# Substitutions at the interface of an antibody Fv with sulfurtransferase TusE

The target is TusE, a bacterial sulfurtransferase. The starting binder, an antibody Fv, sits on a site centred on the end of a helix and the loop that follows it.

Target sequence: MAKVNLGGKEMEIDEDGFIQDPEAWDKAVAEDLAKTEHVEQMLDEHWRVVNYIREYYLKFQIAPMIRKLCKETQCDLKHMYELFPSGPAKGACKVAGLPKPTGCV

Starting Fv: VH: QVQLVQSGAEVKKPGASVKVSCKASGYTFTDNLMNWVRQAPGQGLEWMGWINPKRDFTNYAQKVQGRVTMTADTSTSTAYMDLRSLRSDDTAVYYCARGLRTRSGIIMDVWGQGTTVTVSS VL: DIVMTQTPLSLSVTPGQPASISCKSSQSLDDPLGDPSLYWYLQKPGQPPQLLIYKISSRYSGVPDRFSGSGSGTDFTLKISRVEAEDVGIYYCMQLLDPKFTFGQGTKVEIK

Modelled complex:
């Protein structure tokens, strides 16, 4: 477990860069995470995707399926990769401050 | 050690309600969903719903929607399932099961011992 | 809701012989780039269910390698390469799509 500065805060991250405290997330943290995933500026479309993932996660404690994410954000998979070069799983979910799974999987 | 301990068996008449408790220990109660799954005699497993104890959000199976209320008391780490307007086909063993968050979704990894609810006239 | 249909509903197997259980979903569980949330559980007599397989084909911790899962789309299979006495019980497939869980009706596996 490493400690890094994200959004002006000291944050713990795992070896893949996922934050360990989803409650410490804010827009500044998200913008710094985005830079680590090749998103230099968070545009309105990026925020629409990230906010959807985050609200879904806070409610259900899992990420949405990629098909559902694409449908509900009106963003097909090709465009999702244009927004997040690392894709919806690693790219968008990491920027949304979701933790990596802690179980045996 | 993660453990889920449920309340004892219940016998009810049609039209009554039942409230089953599930006390969690050995983990941070608010970090995971709590599922409720029932099993009628000689039948398969039927998911009834889950509660997110941190946010007090619920998601119910369509078959029991409108008759079930799931709640959580974070001060006692206890989940509750209240099933109303009981019918004879609600006779089942009712399980609570922790929904452990994983990279690939949620798994039900730890289950309670089960609570037998019998609905008979 | 998604319906999960298992076949057969009952198997009697000679010890040491293979077993195969089919699970079919009423709609595709595919995600274009994701792994479908398709699970296999075993309920041994008198016990709560235990996880065997997640993500179609990944064995849960401590599960012997004689258990294997496969499939895609709407069709999934659990195979037991050599059935042992401890494998007796009811096997369920389960899906998680649109965060509602659905179990198949179960397949009872018995030793002849």
């Amino acid at each position: 477990m490493a400690k890094v500065n994200l959004g002006g805060k000291e944050m713990e991250i795992d070896e893949d860069g996922f934050i360990q405290d989803p409650e410490a997330w804010d827009k500044a943290v998200a913008e710094d995470l985005a830079k680590t995933e090749h998103v230099e500026q968070m545009l309105d479309e990026h925020w629409r995707v990230v906010n959807y993932i985050r609200e879904y996660y806070l409610k259900f404690q899992i990420a949405p399926m990629i098909r559902k994410l694409c449908k509900e954000t009106q963003c097909d998979l090709k465009h999702m990769y244009e927004l997040f070069p690392s894709g919806p799983a690693k790219g968008a979910c990491k920027v949304a401050g979701l933790p990596k799974p802690t179980g045996c999987v | 050690q993660v453990q889920l301990v449920q309340s004892g068996a219940e016998v009810k008449k049609p039209g009554a309600s039942v409230k089953v408790s599930c006390k969690a220990s050995g983990y941070t109660f608010t970090d995971n969903l709590m599922n409720w799954v029932r099993q009628a005699p000689g039948q398969g497993l039927e998911w009834m719903g889950w509660i997110n104890p941190k946010r007090d959000f619920t998601n119910y199976a369509q078959k029991v929607q409108g008759r079930v209320t799931m709640t959580a008391d974070t001060s006692t780490s206890t989940a509750y399932m209240d099933l109303r307007s009981l019918r004879s086909d609600d006779t089942a063993v009712y399980y609570c099961a922790r929904g452990l968050r994983t990279r690939s979704g949620i798994i039900m990894d730890v289950w309670g011992q089960g609570t037998t609810v019998t609905v008979s006239s | 809701d998604i319906v999960m249909t298992q076949t057969p509903l009952s198997l009697s197997v000679t010890p040491g012989q293979p077993a195969s259980i089919s699970c079919k979903s009423s709609q595709s569980l595919d995600d274009p780039l994701g792994d479908p949330s398709l699970y296999w559980y075993l309920q041994k007599p008198g016990q709560p269910p235990q996880l065997l397989i997640y993500k179609i084909s990944s064995r849960y911790s401590g599960v012997p390698d004689r258990f294997s899962g496969s499939g895609s789309g709407t069709d999934f299979t659990l195979k037991i390469s050599r059935v042992e006495a401890e494998d007796v019980g009811i096997y369920y497939c389960m899906q998680l799509l649109d965060p509602k869980f659905t179990f198949g009706q179960g397949t009872k596996v018995e030793i002849k």

VH covers target residues Y57 to I62 and forms salt bridges with E23, while VL meets Y56, F60, I62, M65, I66 and K68. Binder residues carry the prefix VH or VL, and unprefixed residues belong to the target. Numbering runs sequentially along each chain, not by an antibody scheme.

All structures and outcomes are computed predictions, not assay results. Each step makes one substitution in the template, the best design up to that point.

## 1. VL D31L

VL D31, in CDR-L1, lies against M65 and hydrogen-bonds to the backbone of I66. Compared with the template, the binder carrying VL D31L shows a loss of predicted affinity and is set aside.

The variant cannot be placed reliably, so its contacts are unknown. A leucine side chain cannot form hydrogen bonds, which suggests that the polar link to I66 matters.

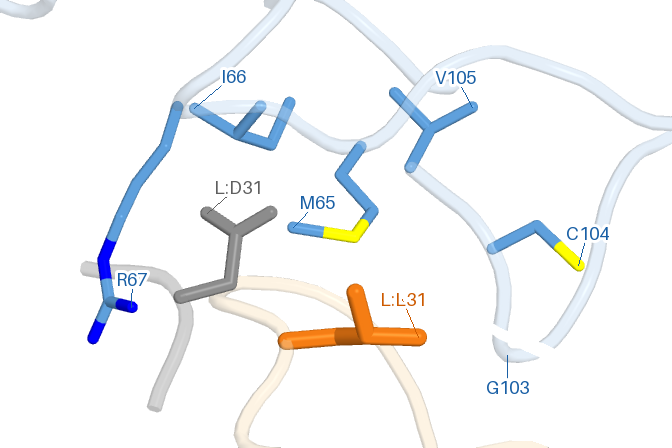
VL D31L is shown with the old side chain in gray, the new one in orange and target residues, including M65, I66 and R67, in blue. Throughout, dashed lines are the polar contacts of just the one model drawn; the discussion ignores those that don't recur across predictions.

## 2. VL L33M

VL L33, in the same loop, rests on I66. With VL L33M, the modelled complex appears more stable, and this variant becomes the template.

Methionine keeps I66 and also reaches P64, M65, L69 and P88, while VL D35 gains a main-chain hydrogen bond with T102. A longer, unbranched side chain probably follows this hydrophobic surface more closely than leucine can.

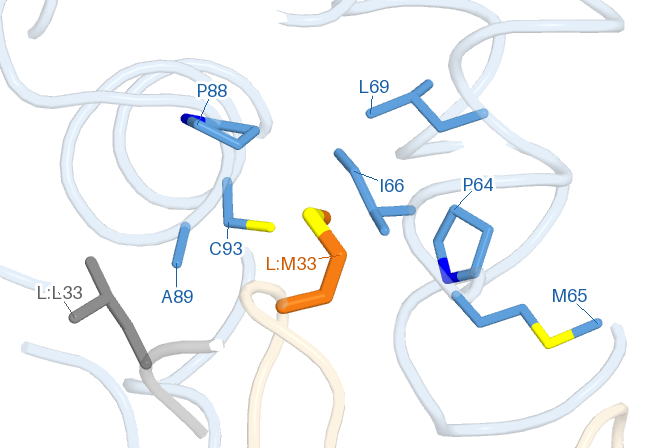
VL L33M is shown among target P64, M65, I66, L69 and P88, with the old binder laid onto the new pose.

## 3. VH R101Y

VH R101, in CDR-H3, leans against Q61. With tyrosine in its place, predicted affinity worsens sharply, and the template keeps arginine.

No dependable pose emerges for the variant. Losing the positive charge or replacing a flexible chain with a rigid ring could be responsible, but the two cannot be separated here.

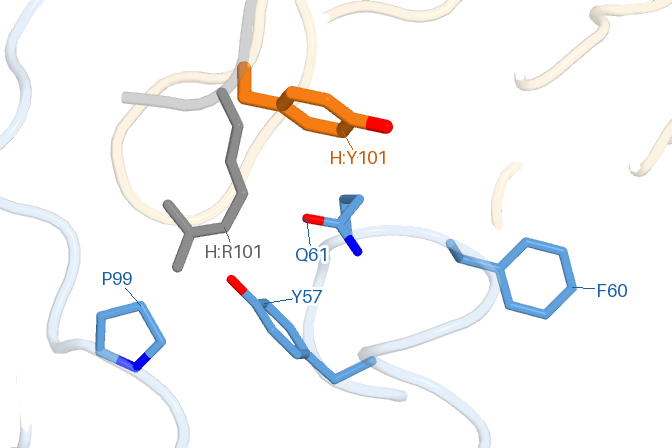
VH R101Y is shown with target Y57, F60, Q61 and P99.

## 4. VH R55Y

VH R55, in CDR-H2, contacts L58 in the current template. Predicted binding after VH R55Y is on par with that of the template, and the substitution is not adopted.

Tyrosine retains the L58 contact and hydrogen-bonds to E23. Both side chains combine a nonpolar stretch with a polar tip, which may be why either suits a position between a leucine and a glutamate.

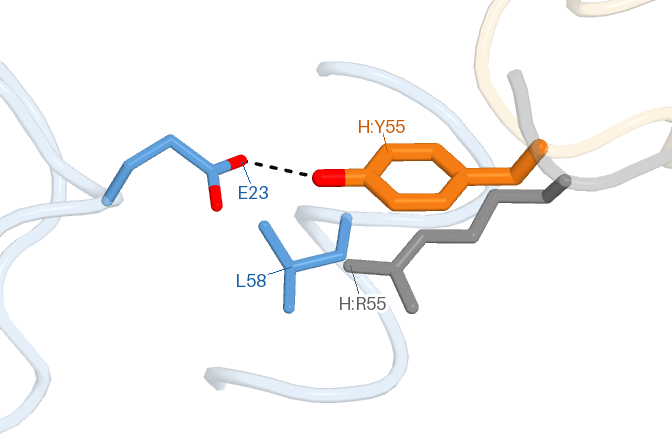
VH R55Y is shown beside target E23 and L58.

## 5. VH S104Y

VH S104, in CDR-H3, only grazes T102. In the VH S104Y variant, the computed interaction is weakened, so serine stays.

Tyrosine engages T102 no better than serine does. Elsewhere, VL K55 loses contact with T102 and VL D98 with M65. The ring seems to disturb the seating of VL while adding nothing of its own.

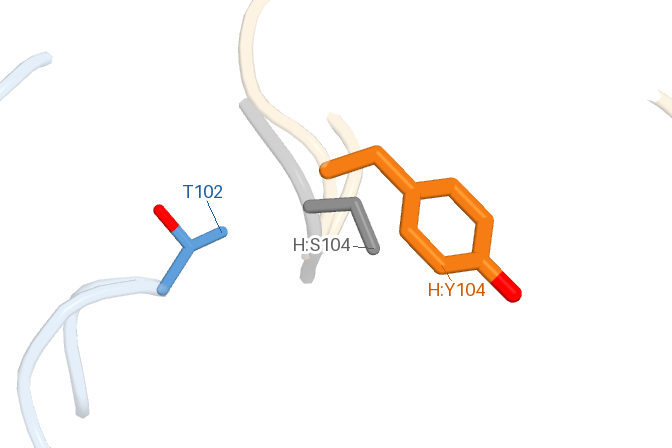
VH S104Y is shown near target T102, with the old binder superposed on the new pose.

## 6. VH R103Y

VH R103, also in CDR-H3, makes glancing contact with M1, D14, K100 and T102. The VH R103Y binder is predicted to bind far more weakly than the template and is discarded.

Its pose is too uncertain to interpret, and the light contacts of arginine do not explain so large a loss. One possibility is that the positive charge complements the acidic surface around D14.

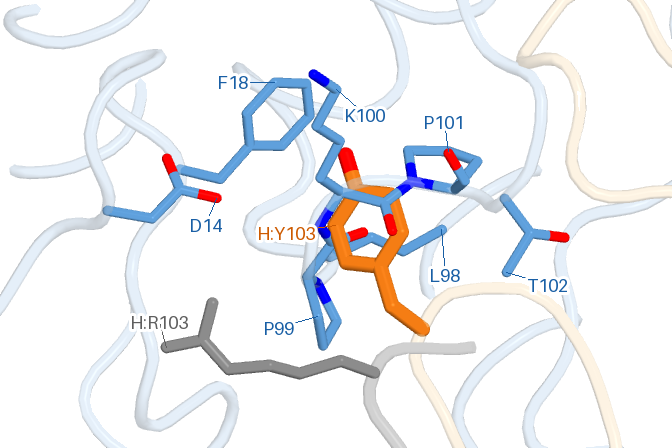
VH R103Y is shown near target D14, F18, K100 and T102, with the variant laid onto the earlier pose.

## 7. VL G34E

VL G34, in CDR-L1, brushes T102, G103 and C104. Relative to the template, the binder carrying VL G34E shows a gain in predicted affinity, and the template becomes VL L33M+G34E.

Glutamate hydrogen-bonds to the backbone of A63 and to both backbone and side chain of T102, and it lies against A63 and P101. VL M33 trades M65 and L69 for C93 and a main-chain bond with G103, while VL D35 settles against T102. The gain probably comes from bridging two target loops, which glycine has no side chain to do.

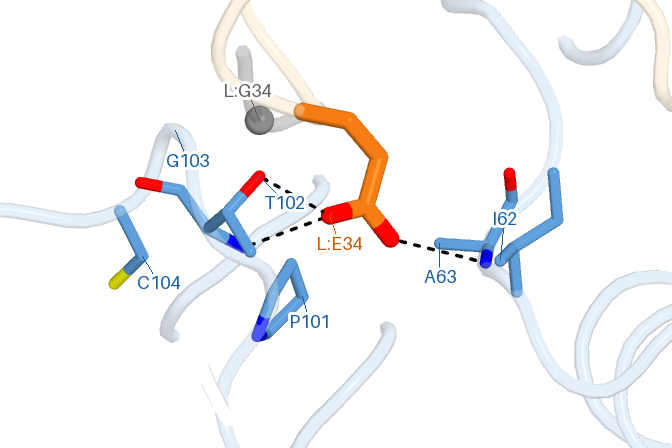
VL G34E is shown with target A63, P101, T102, G103 and C104.

## 8. VH F57M

VH F57, in CDR-H2, covers K59 and F60. Carrying VH F57M, the modelled complex appears less stable than the template, which retains phenylalanine.

Methionine keeps K59 but loses F60. New contacts from VH K54 to E23 and from VH N59 to F60 do not make up the difference. A broad aromatic face is probably better at spanning both target residues.

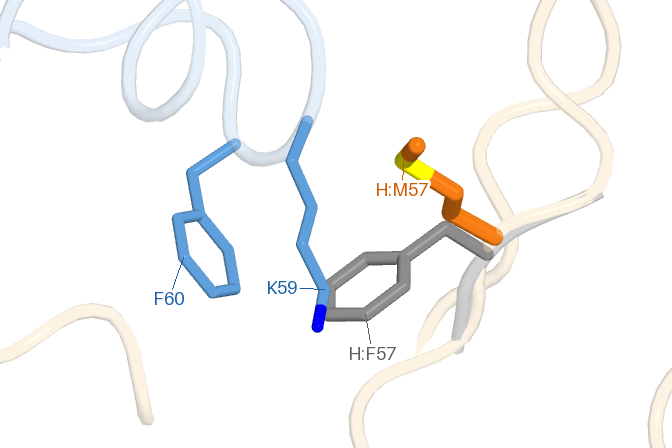
VH F57M is shown against target K59 and F60.

## 9. VH N32F

VH N32, in CDR-H1, has only marginal contact with Q61. With phenylalanine here, predicted affinity is maintained, and the template is unchanged.

The ring finds no consistent partner, but the pose shifts. VH N52 exchanges its bonds to the L58 and K59 backbone for a bond and packing with Q61. VH K54 loses its salt bridge to E23, and VH N59 meets F60. These changes may roughly cancel.

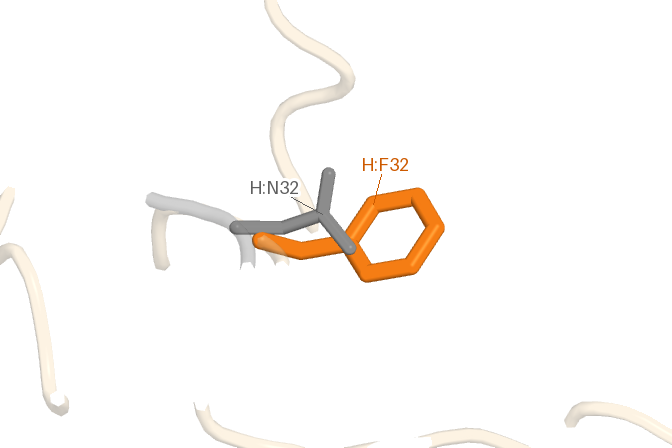
VH N32F is shown with the old binder laid onto the new pose and no target residue close enough to draw.

## 10. VL M33W

VL M33 now nestles among A63, I66, P88, A89 and C93 and shares a main-chain hydrogen bond with G103. Predicted binding after VL M33W is much worse than that of the template, so methionine remains.

Tryptophan touches I66, L69, P88 and A89 but lacks A63, C93 and the G103 bond. VL D35 loses its hold on T102, and VL D98 loses M65. The rigid indole is probably too bulky to fit without displacing CDR-L1.

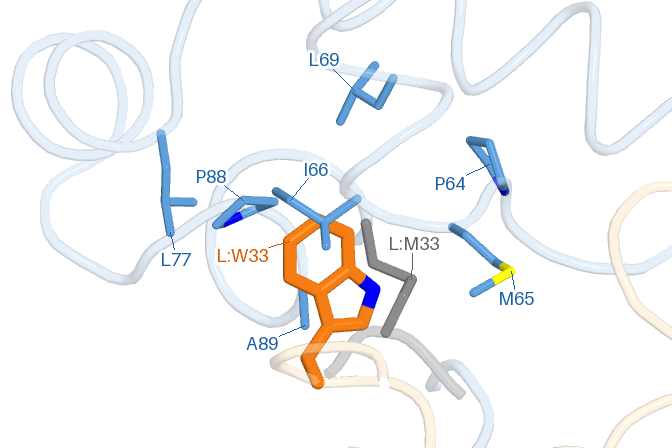
VL M33W is shown among target I66, L69, P88 and A89.

## 11. VL P99A

VL P99, in CDR-L3, sits against Y56 and F60. In the VL P99A variant, the computed interaction is strengthened, making VL L33M+G34E+P99A the template.

Alanine contacts F60 and I62, and neighbouring VL D98 gains a hydrogen bond to Y56. VL M33 recovers M65 but releases C93, and VL L96 leaves I62. Removing the proline ring may give the loop the freedom or room to bring VL D98 to Y56.

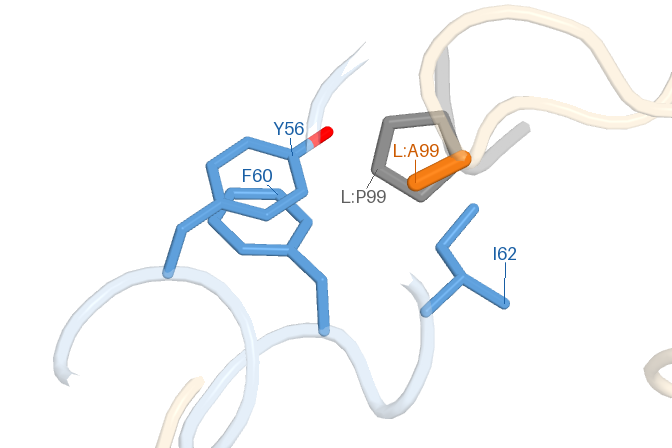
VL P99A is shown with target Y56, F60 and I62.

## 12. VH I106H

VH I106, in CDR-H3, presses on Q61 and I62. The VH I106H binder is expected to bind more weakly than the template and is not kept.

Histidine only skims both residues. VL L96 regains I62, while the bond from VL D98 to Y56 disappears. A flat, polar ring is probably a poorer partner for I62 than an aliphatic side chain.

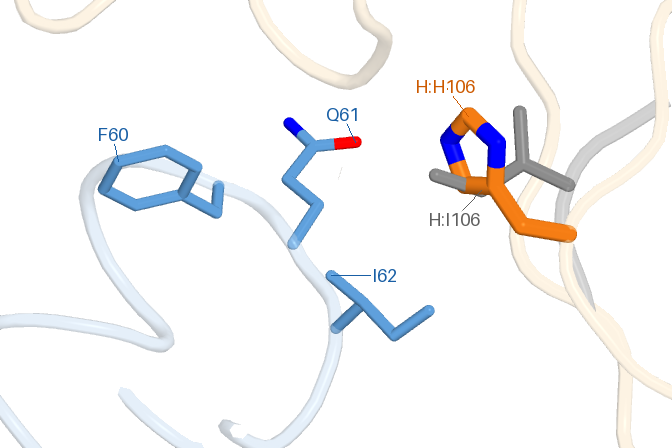
VH I106H is shown beside target F60, Q61 and I62.

## 13. VH I106L

The same isoleucine, in contact with Q61 and I62, is replaced by its isomer leucine. Compared with the template, this binder shows essentially no change in predicted affinity, and isoleucine is retained.

Leucine holds I62 but not Q61, and the bond from VL D98 to Y56 is again lost. That bond alone is therefore unlikely to explain the histidine result, and nonpolar packing against I62 seems more important.

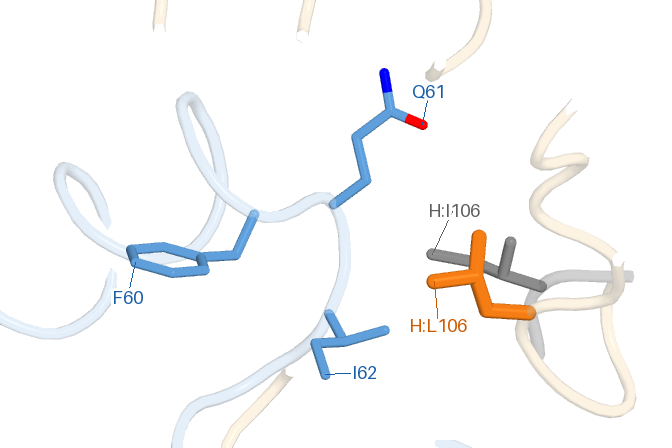
VH I106L is shown beside target F60, Q61 and I62.

## 14. VH R101H

In the current template, VH R101 only lightly contacts Y57 and Q61. With VH R101H, the modelled complex appears far less stable, and the variant is dropped.

Histidine hydrogen-bonds to the Q61 backbone, but Q61 loses its bond with the VH D31 backbone and its contact with VH I106. VL M33 also loses P64, while VH N59 gains F60. Together with the tyrosine result, this suggests that the charge or reach of arginine matters more than its sparse contacts imply.

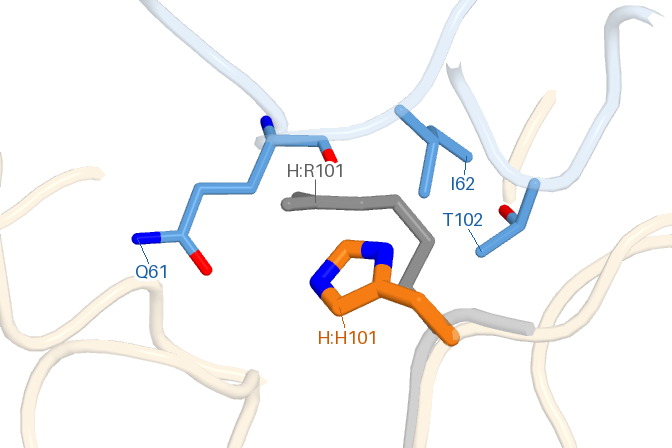
VH R101H is shown with target Q61, I62 and T102, with the old binder superposed on the new pose.

## 15. VH L33I

VH L33, in CDR-H1, rests against Q61. Predicted binding after VH L33I is worse than that of the template, which keeps leucine.

Isoleucine still touches Q61, and contacts appear from VH N59 to F60 and from VL D98 to K68, so the contacts do not explain the loss. Branching closer to the backbone may fit less comfortably here.

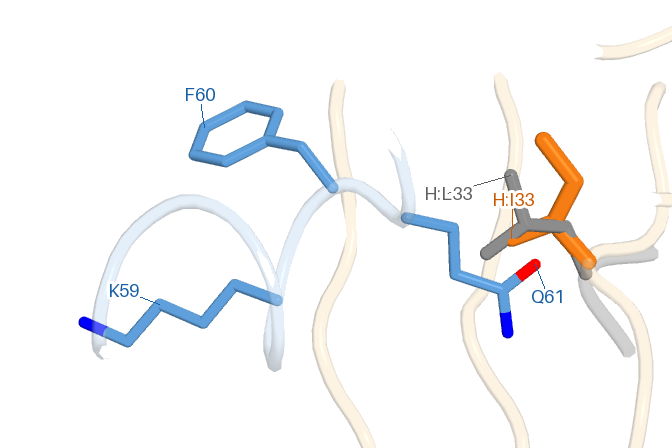
VH L33I is shown near target K59, F60 and Q61.

## The resulting design and what TusE wants from a binder

The best design overall is VL L33M+G34E+P99A with VH unchanged. It is predicted to bind far better than the starting Fv, and its interface is modelled with confidence.

Final Fv: VH: QVQLVQSGAEVKKPGASVKVSCKASGYTFTDNLMNWVRQAPGQGLEWMGWINPKRDFTNYAQKVQGRVTMTADTSTSTAYMDLRSLRSDDTAVYYCARGLRTRSGIIMDVWGQGTTVTVSS VL: DIVMTQTPLSLSVTPGQPASISCKSSQSLDDPMEDPSLYWYLQKPGQPPQLLIYKISSRYSGVPDRFSGSGSGTDFTLKISRVEAEDVGIYYCMQLLDAKFTFGQGTKVEIK

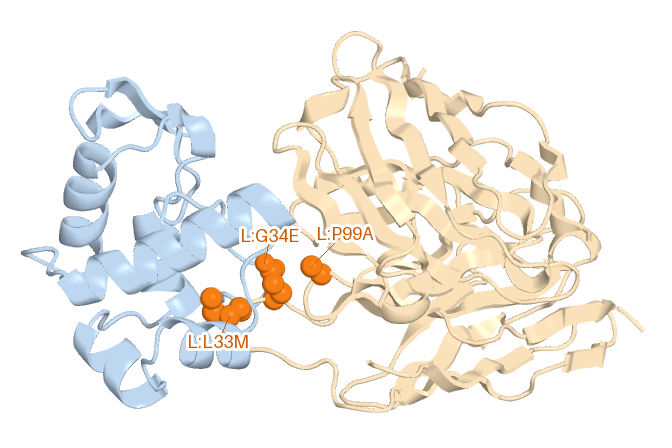
The final complex is shown with the target in pale blue, the binder in pale orange and the side chains of VL L33M+G34E+P99A as orange spheres.

In VL, the predictions favor a CDR-L1 that combines hydrophobic packing with hydrogen bonds to the target backbone. Flexible VL M33 fits the surface around I66 and P88, VL E34 links A63 to T102, and VL D31 holds the I66 backbone. In CDR-L3, small VL A99 is preferred to proline against F60 and I62, with VL D98 engaging Y56 and K68.

In VH, they favor keeping the arginines VH R101 and VH R103, the latter forming a salt bridge with E15 in the final model. They also favor aromatic VH F57 over K59 and F60, VH L33 against Q61, and isoleucine or leucine at VH 106 against I62. VH R55Y and VH N32F are tolerated without benefit.

The largest predicted penalties come from replacing either of these CDR-H3 arginines with the rings tested and from tryptophan at VL 33. Leucine at VL 31, isoleucine at VH 33, methionine at VH 57, tyrosine at VH 104 and histidine at VH 106 are also disfavored.